# Tuning a minibinder against TATA-box-binding protein

The target, TATA-box-binding protein: MISVANLEIENVIVASHLGKDIELIKLATELPNARYSSSGNPSVIIELDRTNPKFIGHKRLKAAGVLFSNGKVLVTGIASLQEGKEIIAKLKSSIRDIDPKISTKRATKIENMVTRLNFGKRLDLQLISNAIPGSEYDPLRFQGLIIRVDNPLASFILFESGVAVITDIVSEAKAKKAFKELKNLIESSILA

The starting 63-residue binder: MSERIKRAKREMDEVLDTFSERNGATVLDYLKLEASIETIFDVLGGMGMSAEEYNYVFRELLR

A model of the two together, with the target as the first chain:
Amino acid sequence: MISVANLEIENVIVASHLGKDIELIKLATELPNARYSSSGNPSVIIELDRTNPKFIGHKRLKAAGVLFSNGKVLVTGIASLQEGKEIIAKLKSSIRDIDPKISTKRATKIENMVTRLNFGKRLDLQLISNAIPGSEYDPLRFQGLIIRVDNPLASFILFESGVAVITDIVSEAKAKKAFKELKNLIESSILA
Amino acid sequence: MSERIKRAKREMDEVLDTFSERNGATVLDYLKLEASIETIFDVLGGMGMSAEEYNYVFRELLR
Repeated sequence: MISVANLEIENVIVASHLGKDIELIKLATELPNARYSSSGNPSVIIELDRTNPKFIGHKRLKAAGVLFSNGKVLVTGIASLQEGKEIIAKLKSSIRDIDPKISTKRATKIENMVTRLNFGKRLDLQLISNAIPGSEYDPLRFQGLIIRVDNPLASFILFESGVAVITDIVSEAKAKKAFKELKNLIESSILA
Repeated sequence: MSERIKRAKREMDEVLDTFSERNGATVLDYLKLEASIETIFDVLGGMGMSAEEYNYVFRELLR
């Protein structure tokens, strides 16, 4: 195991469920900082406070919640599963004041995580793209190199600076494993 | 925190709404894309991205 000392969590999305169908317009009207959205999949969008001192220090001051009519709940703009559990518990309590028949017992799970890592050196993105089949690099359209890997599944956006953004993962452990695999691939293929 | 960041976000939201309508992207897909795009924006030092750049990244990450 190599040390990945500089992994930074940029965002976490968690999901839970209220255990039943819910009335979106009523919730949008009665919850603070909530609005109804009819675009695409009807939902209620809620600004949520991130005032727990354990999580202060991330760049976002607010999280966002999304409620669907079938009772699904998403929360984004947070830094960990634990923060997500705390925010969702408070949100469920607020919803229960309005709709006492919801369940507060459903689990909270990570749906997505965005992290950032640094290779520690500049990268020749064209050279890397040539060496990795299925990667996407068109610098006339976007300055980053996009790579999908599958052991474990992850998406990378690499920049010439050596910064990597890792997404489509559900844990730090998977982000670290995917980064190690990509680093080994790059080093074995094109670096001296 | 700037007006440039707010404008870039509004332009992205418009592109994602249009793309989502045509391609059936879910709200979860949108949230994943928004989080990734905000991270990319930060890595690039807050430089703006054109609607075409956003759409390209959206399609590649959604794919």

The site spans target strands and nearby loops, where hydrophobic Phe142, Ile157 and Phe159 mix with charged Glu136, Arg141 and Arg148. The binder engages it mainly through helices 2 and 3. All structures and binding changes here are computed predictions, not measurements. Each mutant is built on the incumbent, the best design so far.

## 1. p.Ala35Tyr and p.Val43Tyr

Problem: In binder helix 2, Ala35 rests against target Asn11, and Val43 against target Phe159 and Val163. With tyrosine at both positions, does the mutant bind better or worse than the incumbent?

Solution: Far worse; predicted binding drops sharply. No reliable pose emerges, but one or both rings probably overfill the space available.

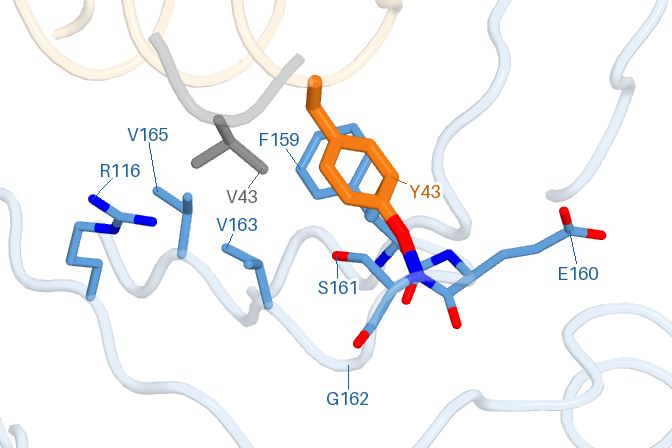
Binder p.Val43Tyr near target Phe159 and Val163, with the old side chain gray, the new one orange and target residues blue. Here and below, any dashes link polar atoms that lie close in one sampled model; the text follows the consensus of the predictions, so the two can differ.

## 2. p.Val27Pro, p.Glu53Gln and p.Tyr56Arg

Problem: Binder Val27, in helix 2, meets target Phe68. In helix 3, Glu53 grazes target Arg141, while Tyr56 lies against target Arg141 and Phe142. How does this mutant fare?

Solution: It is predicted to fare far worse, and its placement is uncertain. One possible cause is trading aromatic packing for a positive charge beside target Arg141.

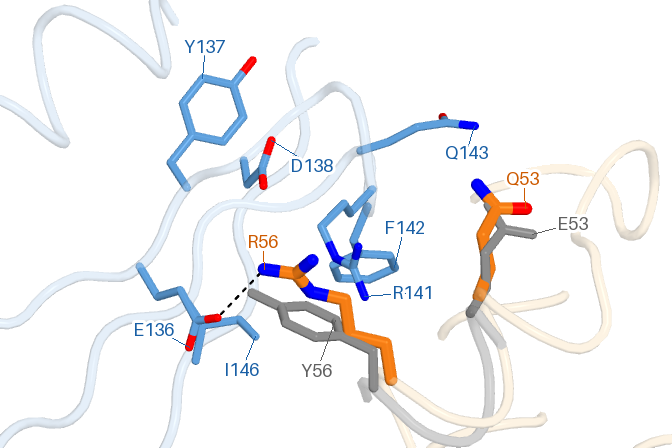
Binder p.Tyr56Arg and p.Glu53Gln near target Asp138, Arg141 and Phe142.

## 3. p.Glu53Arg and p.Arg63Glu

Problem: Binder Glu53 brushes target Arg141, and the binder's terminal Arg63 brushes target Glu136 and Arg148. With both charges reversed, does the mutant outperform the incumbent?

Solution: No, it is predicted to underperform. Its contacts are unresolved, though either reversal could bring like charges together.

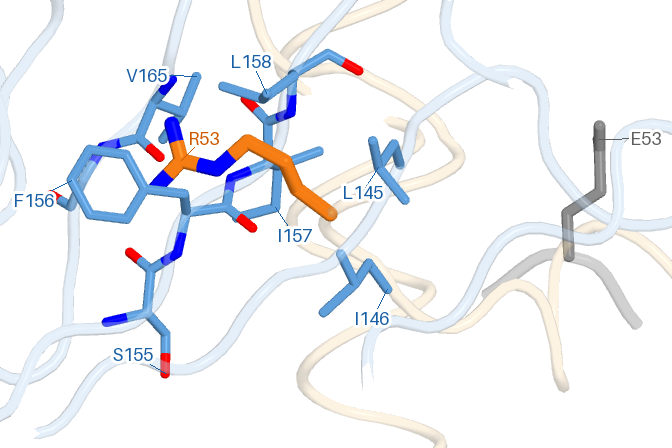
Binder p.Glu53Arg, overlaid on the incumbent's pose, with target Ile146, Ile157 and Val165.

## 4. p.Asp42Glu and p.Val43Leu

Problem: In helix 2, binder Asp42 forms salt bridges with target Lys59 and Arg116, close to target Glu10. Binder Val43 touches target Phe159 and Val163. How does lengthening both side chains change binding?

Solution: It erodes predicted binding, leaving no dependable pose. Charge and hydrophobicity are preserved, so the trouble may be size or shape.

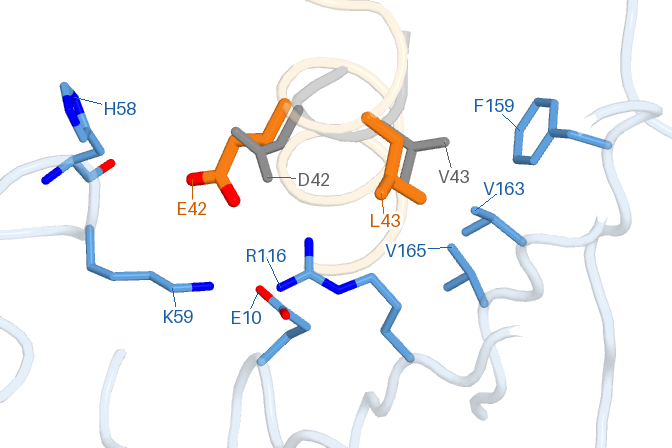
Binder p.Val43Leu and p.Asp42Glu near target Lys59, Arg116 and Phe159.

## 5. p.Leu28Ala, p.Glu38Ala and p.Leu44Val

Problem: Along binder helix 2, Leu28 contacts target Ile13, Leu74 and Glu111; Glu38 pairs with target Arg60; and Leu44 meets target Gln143 and Phe159. Would binding suffer if all three shrank?

Solution: Yes, modelled binding suffers. No pose is trustworthy, but lost hydrophobic packing or the missing salt bridge could be responsible.

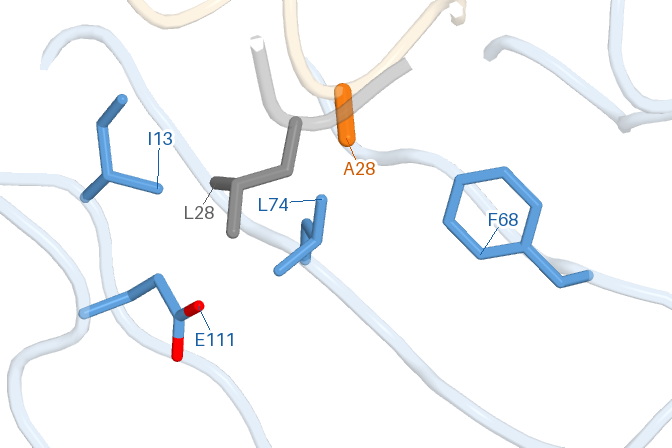
Binder p.Leu28Ala near target Ile13, Leu74 and Glu111.

## 6. p.Leu44Glu and p.Met49Trp

Problem: Binder Leu44 sits against target Gln143 and Phe159, while Met49, in the loop after helix 2, touches target Phe142. Is this mutant a stronger or weaker binder?

Solution: Weaker, by prediction, with no clear pose. A carboxylate may suit the aromatic surface poorly, or tryptophan may crowd it.

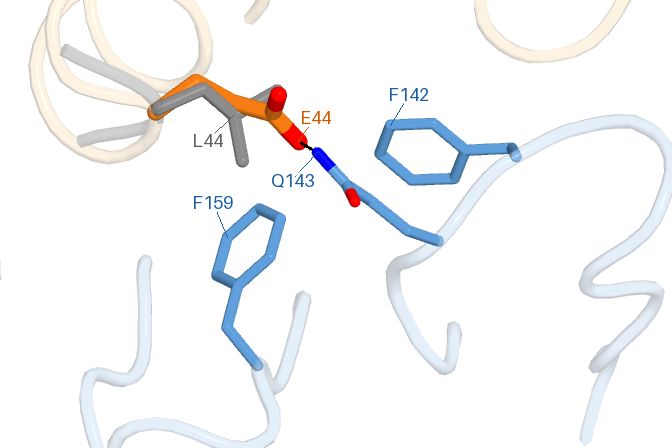
Binder p.Leu44Glu near target Phe142, Gln143 and Phe159.

## 7. p.Met49Asp and p.Glu53Val

Problem: Binder Met49 leans on target Phe142, and binder Glu53 skims target Arg141. With both replaced, does the mutant bind the target better or worse than the incumbent?

Solution: Worse; computed binding drops, and the starting design remains the incumbent. The new contacts are uncertain, but short, charged aspartate probably cannot cover a phenyl ring as methionine does.

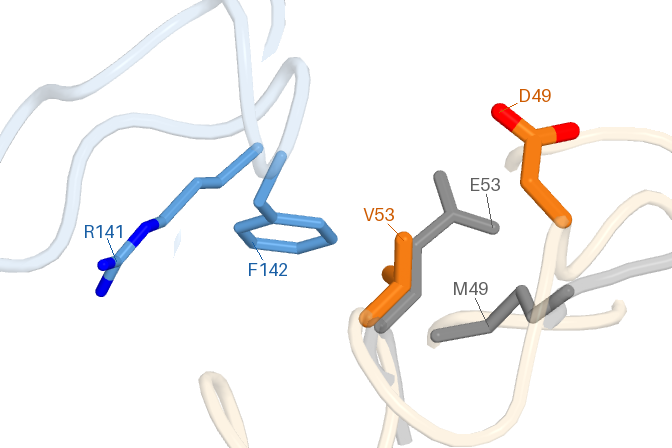
Binder p.Glu53Val and p.Met49Asp near target Arg141 and Phe142.

## 8. p.Ser20Ala, p.Ile40Leu and p.Glu53Gln

Problem: Binder Ser20, in helix 1, has no lasting target contact. Ile40, in helix 2, touches target Phe142, Ile157 and Phe159, and binder Glu53 grazes target Arg141. How does this mutant fare?

Solution: It fares far better in the prediction and becomes the incumbent. Binder Leu40 meets target Ile157, Phe159 and Val165, while Ala20 and Gln53 gain no contacts. Binder Asp42 no longer sits near target Glu10. Alanine may stabilize its helix and leucine may reseat the interface, but no mutation can be credited alone.

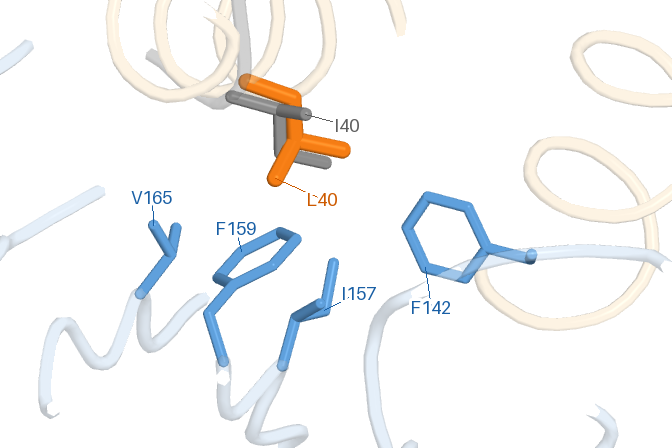
Binder p.Ile40Leu near target Phe142, Ile157, Phe159 and Val165.

## 9. p.Leu44His and p.Arg63Asn

Problem: Binder Leu44 contacts target Gln143 and Phe159. Binder Arg63 now makes a backbone hydrogen bond to target Arg148, despite their like charges. Does this mutant outperform the incumbent?

Solution: No, they are predicted to perform alike, so the incumbent stays. Binder His44 still touches target Phe159, while binder Asn63 scarcely reaches target Arg148. Relief from that repulsion may be offset by lost contacts and by binder Asp42 nearing target Glu10 again.

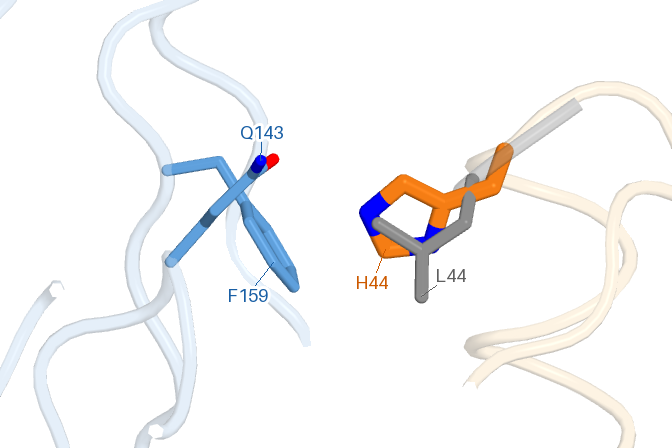
Binder p.Leu44His near target Gln143 and Phe159.

## 10. p.Leu28Met, p.Asp42Phe and p.Leu44Phe

Problem: In binder helix 2, Leu28 touches target Ile13 and Glu111, Asp42 pairs with target Arg116, and Leu44 meets target Gln143 and Phe159. How do these mutations change binding?

Solution: They severely erode predicted binding, and no convincing pose remains. Added bulk and the loss of a salt bridge are plausible causes.

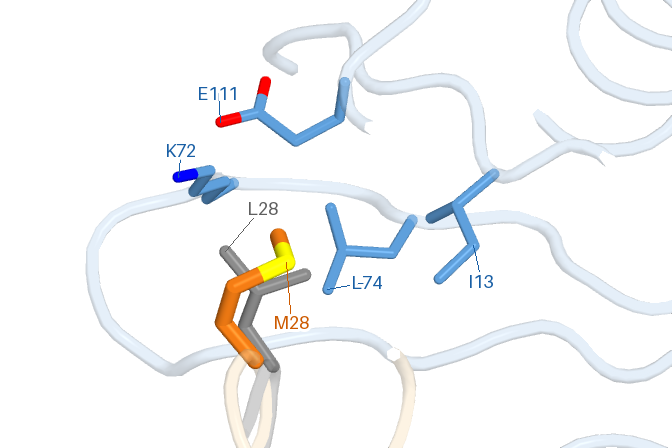
Binder p.Leu28Met near target Ile13, Leu74 and Glu111.

## 11. p.Val27Pro and p.Glu60Ile

Problem: Binder Val27 touches target Val66 and Phe68. Glu60, in helix 3, rests on target Ile146 near target Glu136 and makes a backbone hydrogen bond to target Arg148. Would binding suffer with these two mutations?

Solution: No, predicted binding improves, and both mutations carry forward. Binder Pro27 meets target Asn41 and Phe68, and binder Ile60 lies against target Glu136 and Ile146. Binder Leu40 and Tyr56 also gain contact with target Phe142 and Asp138, respectively. Removing repulsion between glutamates probably helps, and proline is often tolerated near a helix's start. Its presence here also strengthens the case against p.Tyr56Arg in mutant 2.

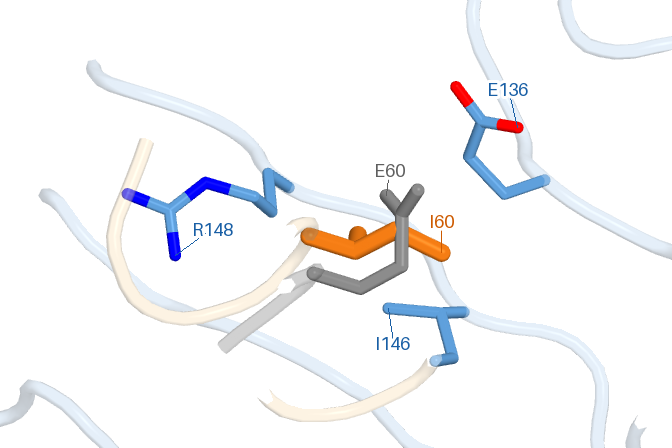
Binder p.Glu60Ile near target Glu136, Ile146 and Arg148.

## 12. p.Val43Gln and p.Tyr56Lys

Problem: Binder Val43 contacts target Phe159 and Val163, and binder Tyr56 spans target Asp138, Arg141 and Phe142. Is this mutant stronger or weaker?

Solution: Much weaker, by prediction, with no reliable placement. Glutamine may be too long and polar for its spot, while lysine gives up the ring and may repel target Arg141.

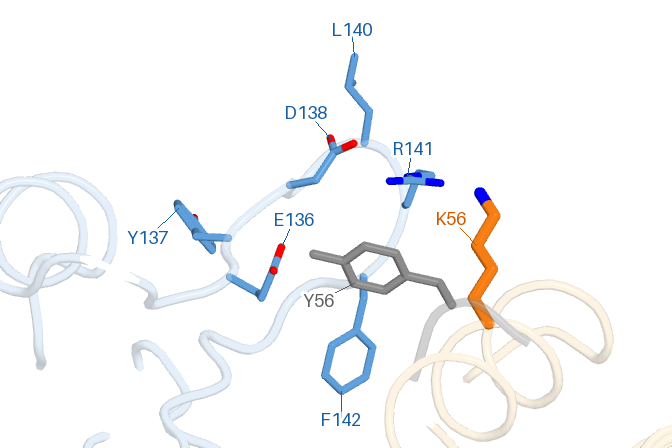
Binder p.Tyr56Lys, overlaid on the incumbent's pose, with target Asp138, Arg141 and Phe142.

## 13. p.Ser36Thr and p.Leu40Ile

Problem: In helix 2, binder Ser36 hydrogen-bonds to target Thr167, and binder Leu40 touches target Phe142, Ile157 and Phe159. Does this mutant bind better or worse than the incumbent?

Solution: Better; modelled binding improves, making this the incumbent. Both positions keep their partners, so the contacts explain little. Threonine may hold the hydrogen bond more rigidly. Isoleucine's return suggests that leucine is not essential to mutant 8's gain.

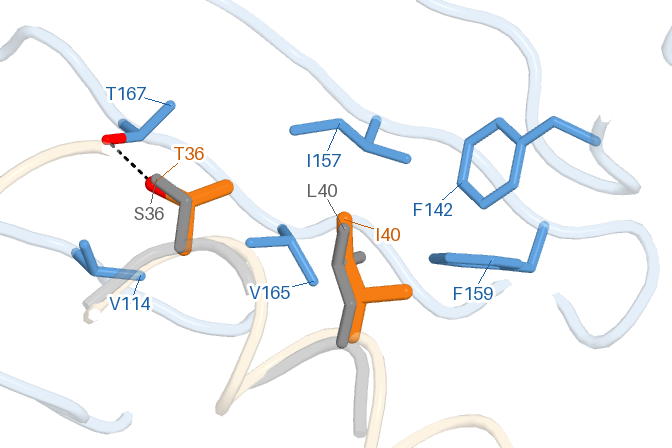
Binder p.Leu40Ile and p.Ser36Thr near target Ile157, Phe159 and Thr167.

## 14. p.Leu44Tyr and p.Leu62Trp

Problem: Binder Leu44 meets target Gln143 and Phe159, while Leu62, in helix 3, only brushes target Arg148. How does a mutant with larger aromatics fare?

Solution: It is predicted to fare worse. Binder Tyr44 touches target Phe142 and Phe159, binder Trp62 finds no stable partner, and binder Ile60 loses its backbone hydrogen bond to target Arg148. The extra bulk may shift helix 3.

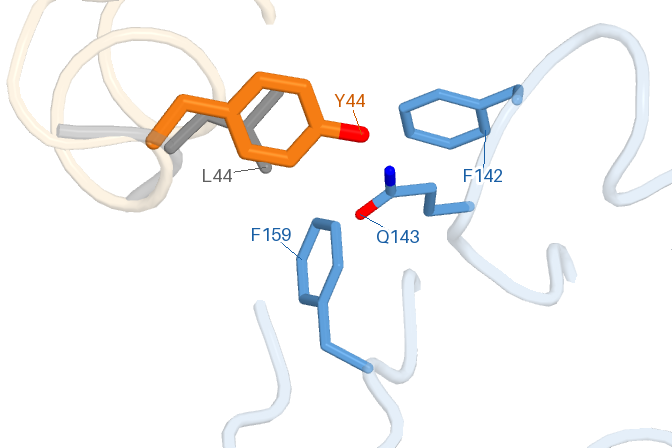
Binder p.Leu44Tyr near target Phe142, Gln143 and Phe159.

## 15. p.Lys32Leu, p.Gln53Met and p.Ile60Phe

Problem: Binder Lys32, in helix 2, touches target Asn112. Binder Gln53 now hydrogen-bonds to the backbone of target Arg141, and binder Ile60 rests on target Glu136 and Ile146. Does this mutant outperform the incumbent?

Solution: No, it is predicted to underperform badly. Binder Leu32, Met53 and Phe60 find new packing against target Ile13, Phe142 and Arg148, respectively. However, methionine cannot keep glutamine's hydrogen bond, and binder Thr36 and Leu61 lose theirs to target Thr167 and Arg148. The new packing apparently fails to compensate.

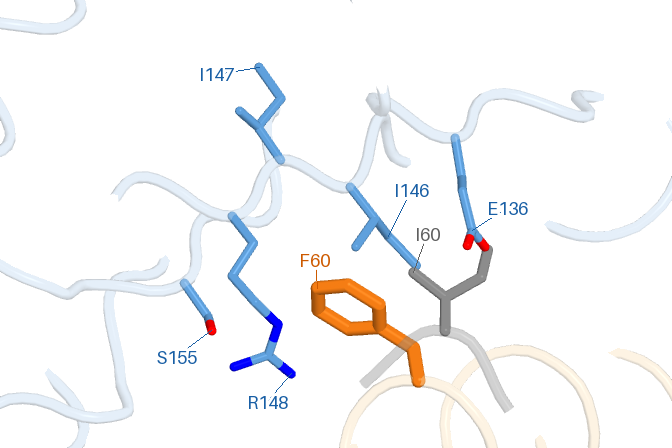
Binder p.Ile60Phe near target Glu136, Ile146 and Arg148.

## What this target wants

The best design overall is mutant 13: MSERIKRAKREMDEVLDTFAERNGATPLDYLKLEATIETIFDVLGGMGMSAEQYNYVFRILLR

It carries p.Ser20Ala, p.Val27Pro, p.Ser36Thr, p.Glu53Gln and p.Glu60Ile. Its interface is confidently modelled, and its predicted binding far exceeds the starting design's.

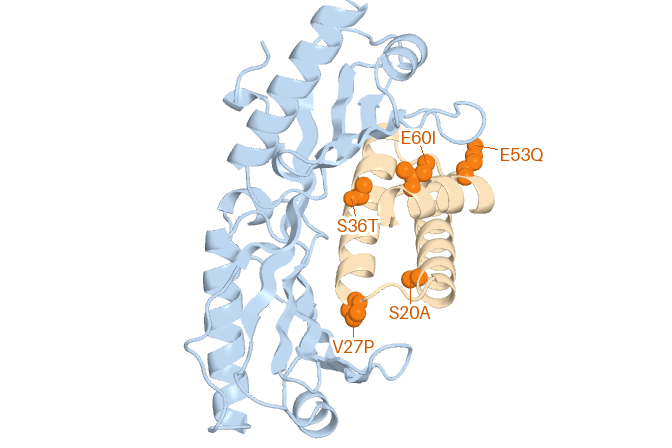
The final complex, with the target pale blue, the binder pale orange and side chains that differ from the start as orange spheres.

Because the mutations come in groups, preferences at single positions are inferences. On binder helix 2, the predictions favor closely fitting hydrophobic residues: Leu28, small Ala35, isoleucine or leucine at 40, and Val43 and Leu44 against target Phe159. Histidine appears tolerable at 44, as does proline at 27. Binder Thr36 supplies a hydroxyl for target Thr167.

Further along, they favor binder Met49 and aromatic Tyr56 against target Phe142, Gln53 bonding to the target's Arg141 backbone, and uncharged Ile60 beside target Glu136, with the binder's end keeping its backbone hydrogen bonds to target Arg148.

They disfavor enlarging binder positions 35, 42 and 43, placing acids at 44 or 49, adding large aromatics at 44 or 60, putting positive charge at 53 or 56, and trading hydrogen bonds for hydrophobic bulk.